# Mutations in a nanobody against a DUF2442 domain-containing protein

The target is a DUF2442 domain-containing protein, with the sequence: MNITERELVEAERNMARLRGDARAVSAHYDRRADRVLVRLSTGLELAFPPSMAEGLADASPADLNQIEVSPAGLGLHWPRLDADLYLPALLQGVFGSPSWMAA

The starting nanobody, numbered sequentially like the target, is: QGQLVESGGGLVQPGGSLRLSCADAGSIRRFSLMAWYRQAPGKERELVARIFNRSFINYADFVKGRFTISRDNAKSTLYLQMNSLKPEDTAMYYCARLDLWDEDGRYYWGQGTRVTVSA

Predicted complex (target, then binder):
Amino acid sequence: MNITERELVEAERNMARLRGDARAVSAHYDRRADRVLVRLSTGLELAFPPSMAEGLADASPADLNQIEVSPAGLGLHWPRLDADLYLPALLQGVFGSPSWMAA
Amino acid sequence: QGQLVESGGGLVQPGGSLRLSCADAGSIRRFSLMAWYRQAPGKERELVARIFNRSFINYADFVKGRFTISRDNAKSTLYLQMNSLKPEDTAMYYCARLDLWDEDGRYYWGQGTRVTVSA
Repeated sequence: MNITERELVEAERNMARLRGDARAVSAHYDRRADRVLVRLSTGLELAFPPSMAEGLADASPADLNQIEVSPAGLGLHWPRLDADLYLPALLQGVFGSPSWMAA
Repeated sequence: QGQLVESGGGLVQPGGSLRLSCADAGSIRRFSLMAWYRQAPGKERELVARIFNRSFINYADFVKGRFTISRDNAKSTLYLQMNSLKPEDTAMYYCARLDLWDEDGRYYWGQGTRVTVSA
């Protein structure tokens, strides 16, 4: 079976679309590893330390434990911290406002 | 009823600047994703810039530092500062809002404001 250049380009486009359409399925805080873990609809997992993210950096583990995922899986909310993160931004390495990211 | 109303469009020469505004008649929604989209004649609507809260900003590649999105939650207003405008920026510009916690998950759109960049 021969694979054409068109079939290879289509496969690459589909993978790029999947990464761009990733949604959070679940999220939790792993206290032992000191990491927020976000399971993605793609089957991949995003992990980051709370200190990286604006609104989470100085939080207690108890407050970090409660995480809500928005219905479409694009938003993460910490009700005890009143903090919000936007998943597509996290996937691009953006964890806060421009001033937060510059510090 | 929360409606989005864009303003600030107009005719401008290449290299010029415009500042678009989008008034959200509804109250401030902390979990709202707001965005600017544009649509040139005969083309599909495309993302220009997106902001979540005041912290998470994305720009389309074609913006390349020329536009700045911002929001003023106290005034329920979204802005797009457009500098170094080019003829290819000619389009209808739309404000959009998505409430990430709304079960409908739908974008709410304004009626648009026209931007024309021509010599």

All structures and outcomes described here are computed predictions, and none comes from a binding experiment.

## Phenylalanine 52 to valine and leucine 100 to serine

Placing valine at 52 and serine at 100 is computed to be unfavorable against the starting nanobody, the first template. Phe52 in CDR2 lies against target Asp84, Leu85 and Tyr86, and Leu100 in CDR3 against target Leu74 and Tyr86. The mutant has no reliable placement, perhaps because smaller side chains cover less of this surface.

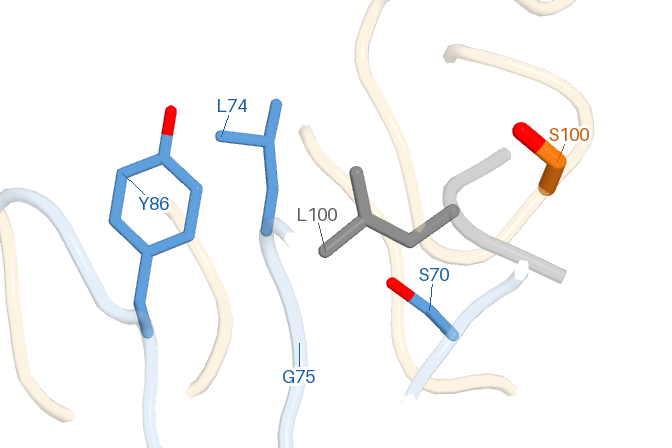
Leucine 100 to serine near target Leu74 and Tyr86, with the old side chain gray, the new one orange and target residues blue. Throughout, dashed lines are the polar contacts of just the one model drawn; the discussion ignores those that don't recur across predictions.

## Phenylalanine 56 to aspartate and glycine 105 to aspartate

The two aspartates are computed to be unfavorable. Phe56 in CDR2 covers target residues 84 to 86 and 94 to 96, while Gly105 in CDR3 has no stable partner. The mutant's position is uncertain, but burying a carboxylate on that largely hydrophobic patch would probably be costly.

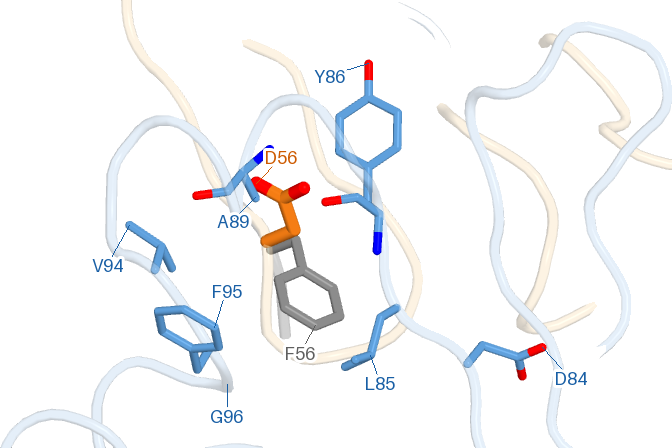
Phenylalanine 56 to aspartate, overlaid on the template's pose near target Tyr86 and Phe95.

## Phenylalanine 56 to aspartate and arginine 106 to tyrosine

Paired with tyrosine at 106, aspartate at 56 is again computed to be unfavorable. Arg106 in CDR3 has no persistent contact to lose, and no dependable pose emerges. Suspicion falls on the shared exchange of the Phe56 ring for a charge.

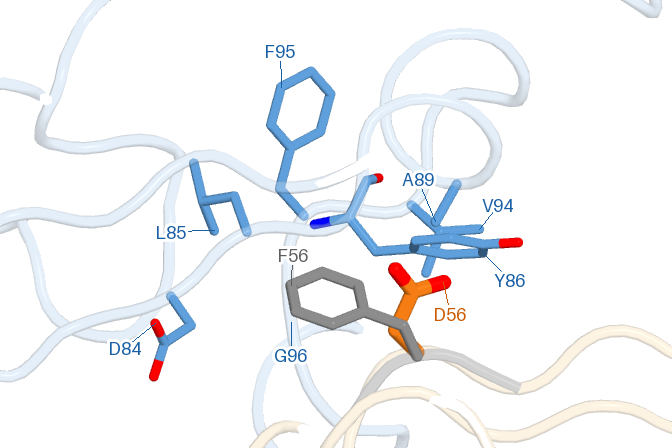
Phenylalanine 56 to aspartate, superimposed on the template's pose beside target Leu85 and Val94.

## Leucine 98 to isoleucine and leucine 100 to glutamate

Isoleucine at 98 with glutamate at 100 is computed to be roughly neutral, and the template stays. Of these CDR3 leucines, only Leu100 steadily touches the target, at Leu74 and Tyr86. The mutant cannot be placed with confidence, so contacts do not explain why the charge is tolerated.

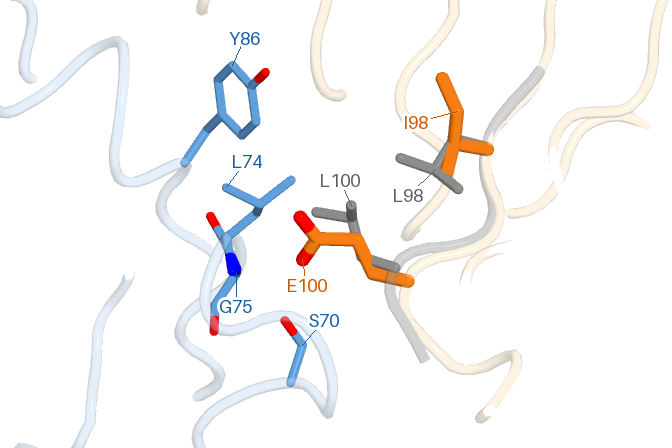
Leucine 100 to glutamate and leucine 98 to isoleucine, overlaid on the template's pose near target Leu74 and Tyr86.

## Phenylalanine 56 to isoleucine and glycine 105 to leucine

This mutant, with Ile56 and Leu105, is computed to be strongly favorable and becomes the template. The nanobody shifts: Ile56 leaves the phenylalanine's patch for target Pro98, and Leu105 reaches target Ala72. Ser55 gains a hydrogen bond to the target Gly96 backbone, and Ile57 meets target Tyr86. New nonpolar contacts in both loops may contribute.

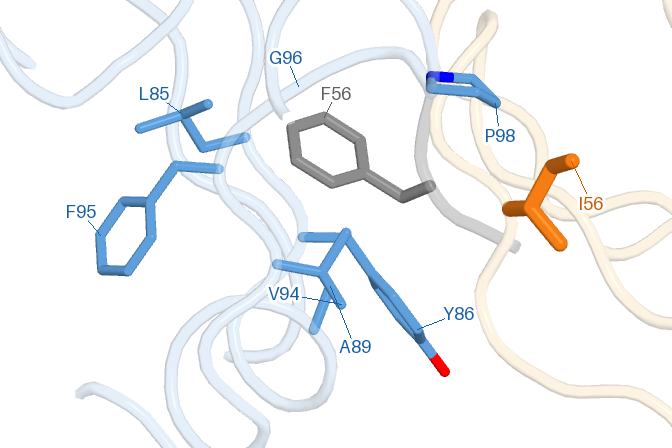
Phenylalanine 56 to isoleucine, with target Tyr86, Phe95 and Pro98.

## Leucine 33 to histidine and serine 55 to lysine

Introducing His33 and Lys55 is computed to be strongly unfavorable. In the template, Leu33 in CDR1 rests on target Tyr86, and Ser55 in CDR2 bonds to the target Gly96 backbone. Histidine may be too polar or lysine too long, although the mutant gives no trustworthy pose to examine.

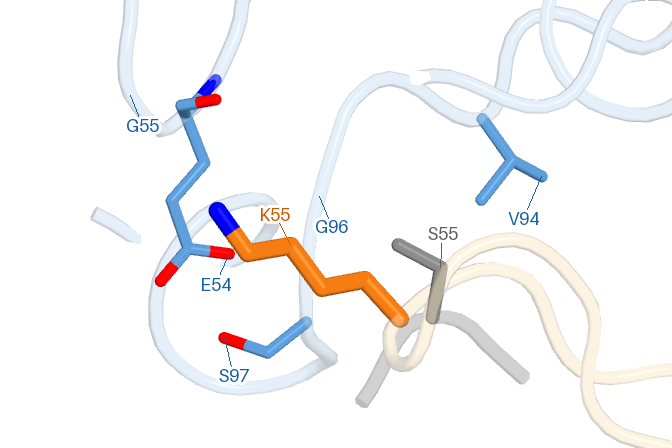
Serine 55 to lysine, overlaid on the template's pose near target Glu54 and Gly96.

## Arginine 30 to tyrosine and isoleucine 57 to tryptophan

These two aromatic replacements are computed to be unfavorable. Arg30 in CDR1 forms salt bridges with target Asp82 and Asp84, which Tyr30 trades for contact with target His77. Trp57 in CDR2 keeps target Tyr86 and Ala89 and adds Pro88. The extra packing plausibly fails to repay the lost charge pairing.

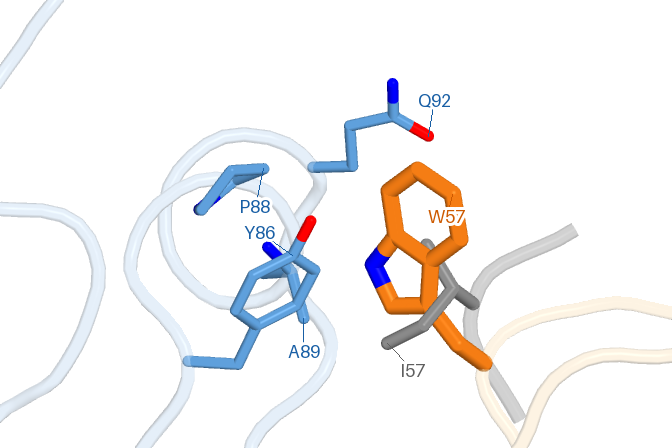
Isoleucine 57 to tryptophan, with target Tyr86, Pro88 and Ala89.

## Arginine 54 to lysine and isoleucine 56 to phenylalanine

Restoring Phe56 alongside Lys54 is computed to be unfavorable. Arg54 in CDR2 has a salt bridge to target Glu54 and lies against target Ser97, whereas lysine only grazes that serine. The pose shifts as Phe56 regains much of its old patch, Ser55 switches its bond from target Gly96 to Glu54, and Ile57 leaves target Tyr86. Wider contact at one position need not improve the whole.

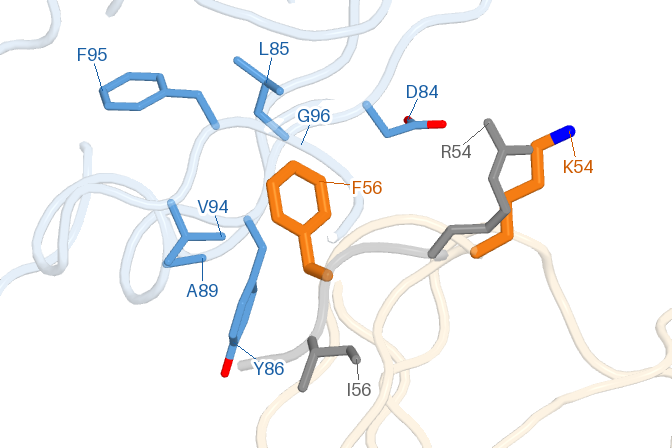
Isoleucine 56 to phenylalanine and arginine 54 to lysine, with target Tyr86 and Phe95.

## Arginine 30 to histidine and phenylalanine 52 to leucine

Together, His30 and Leu52 are computed to be strongly favorable, and both enter the template. His30 replaces the arginine's salt bridges with hydrogen bonds and packing to target His77 and Asp84. Leu52 retains target Asp84, Leu85 and Tyr86. In the shifted pose, binder Asn53 bonds to target Asp82 and Asp84, suggesting that smaller side chains let CDR2 settle against these acids.

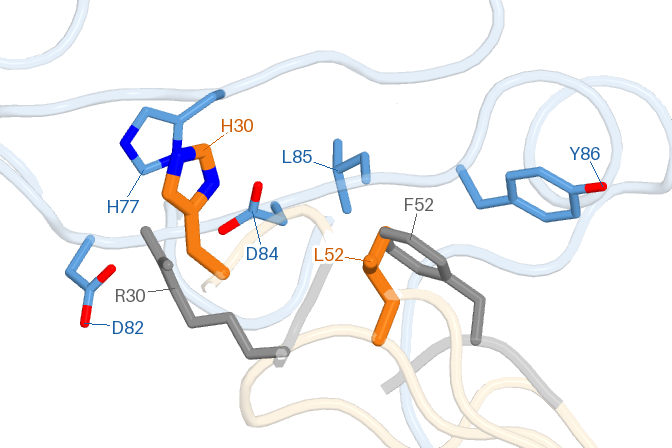
Arginine 30 to histidine and phenylalanine 52 to leucine, with target His77, Asp84 and Tyr86.

## Histidine 30 to arginine and arginine 54 to lysine

A return to Arg30, combined with Lys54, is computed to be strongly unfavorable. Arg30 recovers a salt bridge to target Asp82 but forfeits the bonds to target His77 and Asp84. Arg54 bonds to the backbone of target Leu81 and Asp82, while Lys54 scarcely reaches Asp82. Binder Ser55 and Ile56 also lose hydrogen bonds, so the cost may be spread across the network.

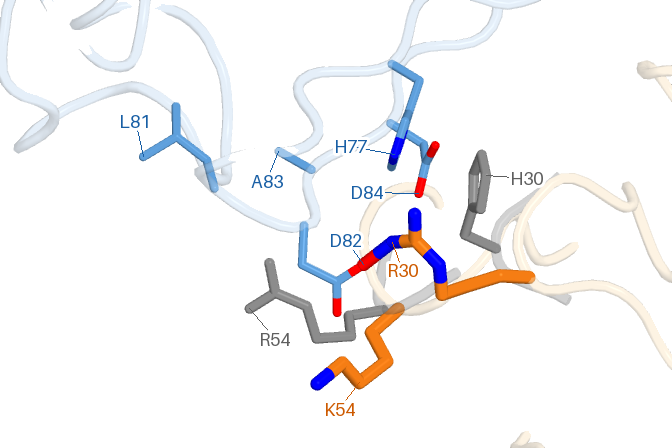
Histidine 30 to arginine and arginine 54 to lysine, with target His77, Asp82 and Asp84.

## Phenylalanine 31 to glycine and arginine 54 to lysine

Gly31 with Lys54 is computed to be favorable, giving a new template. Position 31 in CDR1 only brushes target Asp84 before and after. Lys54 gives up the backbone bond to target Leu81 but keeps that to target Asp82, where it adds packing and a salt bridge. The gain could reflect this pairing or the freedom glycine gives CDR1.

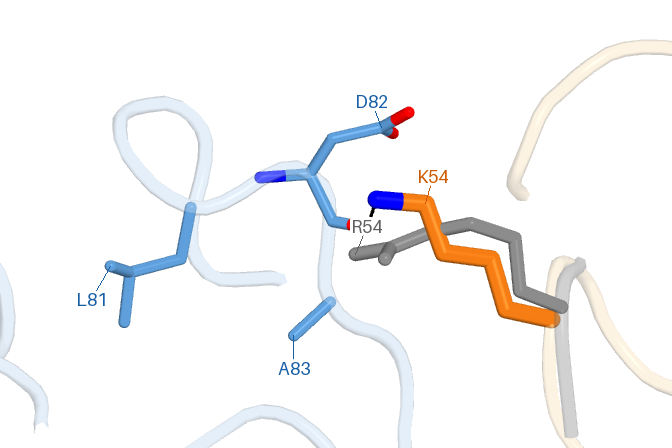
Arginine 54 to lysine, with target Leu81 and Asp82.

## Histidine 30 to arginine and lysine 54 to arginine

Arginine at both positions is computed to be unfavorable. Arg30 still bonds to target His77 and meets target Asp84 through a salt bridge in place of histidine's hydrogen bond. Arg54 preserves lysine's polar contacts with target Asp82 but loses the packing. These modest differences suggest that fit matters beyond positive charge.

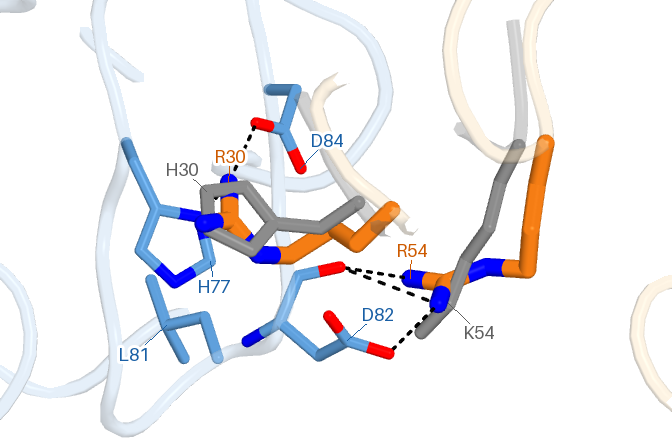
Histidine 30 to arginine and lysine 54 to arginine, with target His77, Asp82 and Asp84.

## Leucine 100 to asparagine and leucine 105 to isoleucine

The mutant carrying Asn100 and Ile105 is computed to be strongly unfavorable. The template's two leucines share target Leu74, with Leu100 also touching target Tyr86 and Leu105 target Ala72. No reliable pose remains; a polar amide or an earlier branch in the side chain could each disturb this hydrophobic cluster.

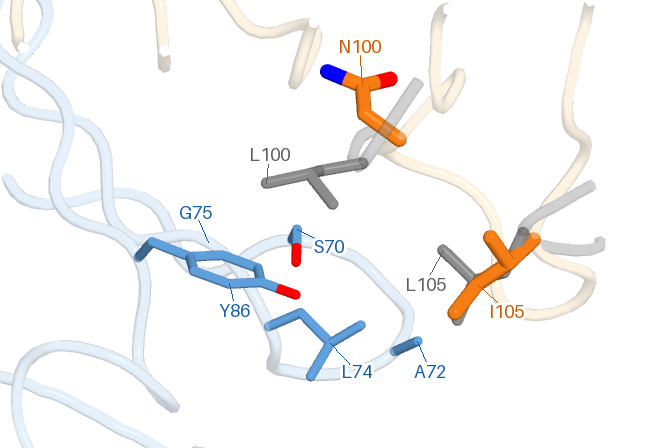
Leucine 100 to asparagine and leucine 105 to isoleucine, overlaid on the template's pose near target Ala72, Leu74 and Tyr86.

## Leucine 52 to isoleucine and asparagine 53 to leucine

In CDR2, Ile52 with Leu53 is computed to be strongly unfavorable. Ile52 holds only target Tyr86, while Leu53 lies along target Asp84, Leu85 and Tyr86. A leucine side chain cannot reproduce the hydrogen bonds from Asn53 to target Asp82 and Asp84, a likely source of the penalty. Binder Leu33, Lys54 and Ile56 lose contacts too.

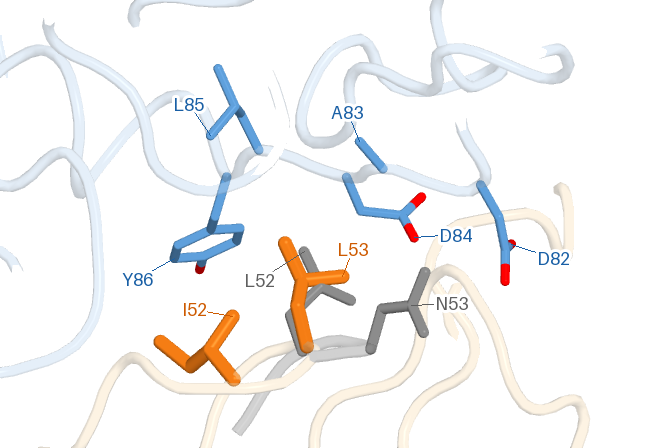
Asparagine 53 to leucine and leucine 52 to isoleucine, with target Asp82, Asp84 and Tyr86.

## Histidine 30 to tyrosine and arginine 50 to tryptophan

Installing Tyr30 and Trp50 is computed to be strongly unfavorable. Tyr30 touches target His77 and Asp84 without histidine's hydrogen bonds. Trp50 in CDR2 rests on target Tyr86 and Ala89, where arginine only skims Tyr86. The pose moves and binder Ser55 and Ile56 lose their earlier hydrogen bonds, possibly because the larger rings displace the loop.

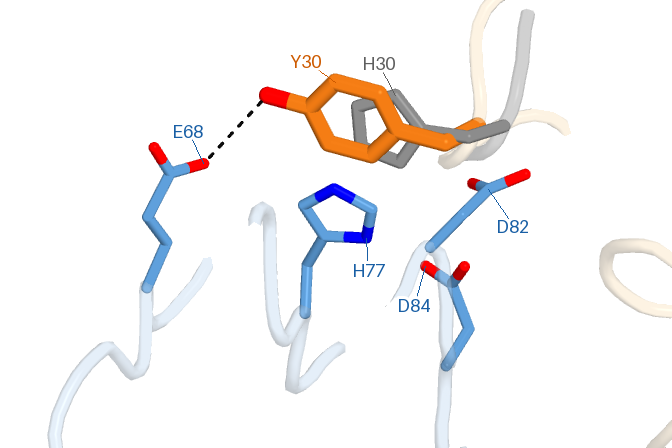
Histidine 30 to tyrosine near target His77 and Asp84, with the template overlaid on the mutant's pose.

## Histidine 30 to arginine and leucine 52 to phenylalanine

Reverting to Arg30 and Phe52 is computed to be strongly unfavorable. Arg30 keeps target His77 but loses target Asp84, and Phe52 has the same neighbors as leucine. As the nanobody shifts, Asn53 loses its bonds to target Asp82 and Asp84, supporting the idea that the smaller pair makes those bonds possible.

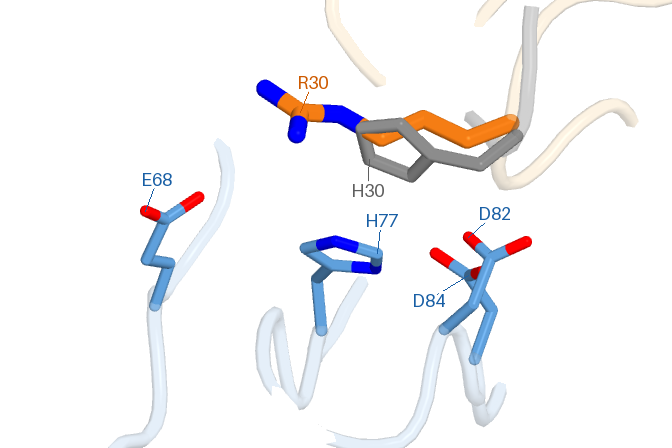
Histidine 30 to arginine, with target His77, Asp82 and Asp84.

## Asparagine 58 to aspartate and leucine 105 to glycine

The combination of Asp58 and Gly105 is computed to be strongly unfavorable. Position 58 in CDR2 has no lasting contact in either form, whereas glycine removes the packing of Leu105 against target Ala72 and Leu74. That loss is the simplest explanation, though added negative charge may also be unwelcome near an acidic site.

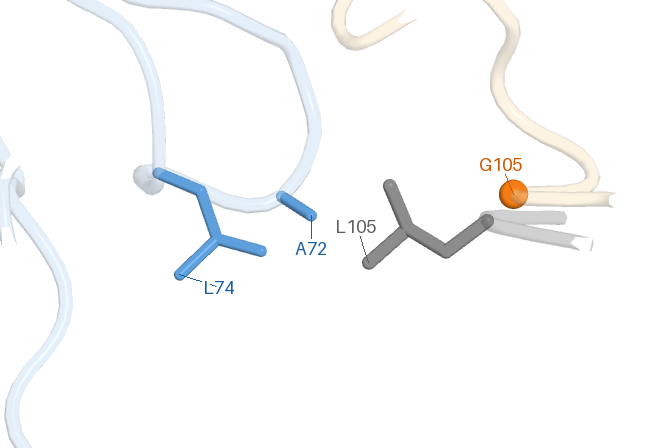
Leucine 105 to glycine, with target Ala72 and Leu74.

## Histidine 30 to arginine and isoleucine 56 to phenylalanine

Bringing back Arg30 and Phe56 is computed to be strongly unfavorable. Arg30 keeps target His77 but exchanges its hydrogen bond and packing at target Asp84 for a salt bridge. Phe56 abandons target Ser97 and Pro98 for the patch around Leu85 and Phe95. The accompanying shift may be the cost, since binder Asn53, Lys54 and Ile57 each lose contacts.

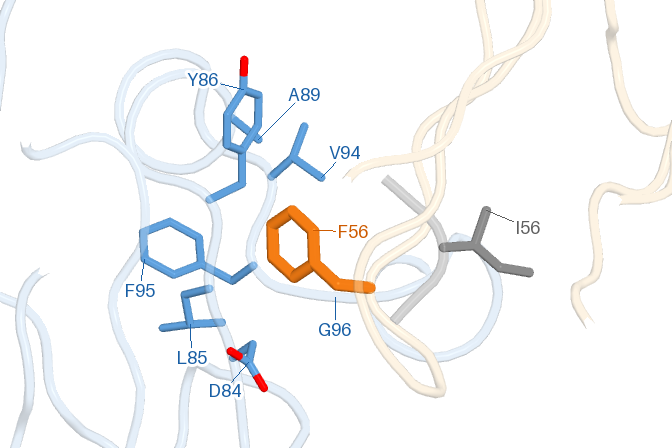
Isoleucine 56 to phenylalanine, with target Leu85, Tyr86 and Phe95.

## What the target favors in a binder

The best design overall is: QGQLVESGGGLVQPGGSLRLSCADAGSIRHGSLMAWYRQAPGKERELVARILNKSIINYADFVKGRFTISRDNAKSTLYLQMNSLKPEDTAMYYCARLDLWDEDLRYYWGQGTRVTVSA

It carries arginine 30 to histidine, phenylalanine 31 to glycine, phenylalanine 52 to leucine, arginine 54 to lysine, phenylalanine 56 to isoleucine and glycine 105 to leucine. This set is computed to be strongly favorable relative to the start, with a confidently modelled interface.

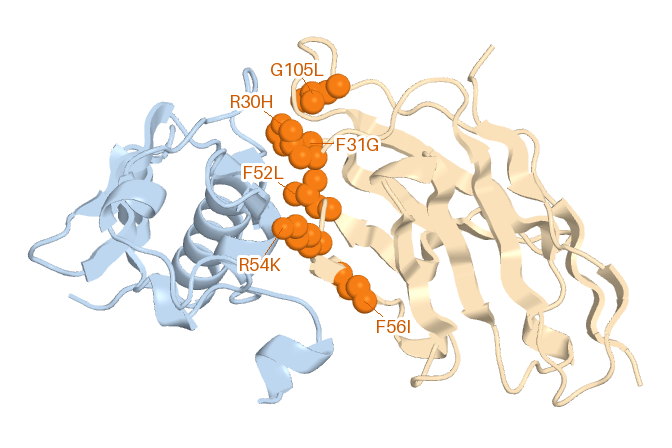
The final complex, with the target pale blue, the binder pale orange and the mutated side chains as orange spheres.

The predictions favor well-fitted polar groups facing target His77, Asp82 and Asp84: histidine at binder position 30, asparagine at 53 and, when accompanied by Gly31, lysine at 54. Nearby, the small Ser55 bonds to target Glu54.

Elsewhere they favor hydrophobic side chains, mostly aliphatic. Binder Leu33, Leu52, Ile57 and Leu100 surround target Tyr86, Ile56 meets target Ser97 and Pro98, and Leu105 covers target Ala72 and Leu74. Binder Trp101, never mutated, lies broadly across the target around Pro71 and His77.

Because the mutations come in pairs, individual preferences remain inferences. With that caution, the predictions argue against arginine or tyrosine at 30, phenylalanine at 52 or 56, aspartate at 56, leucine at 53, and removing the side chain at 105.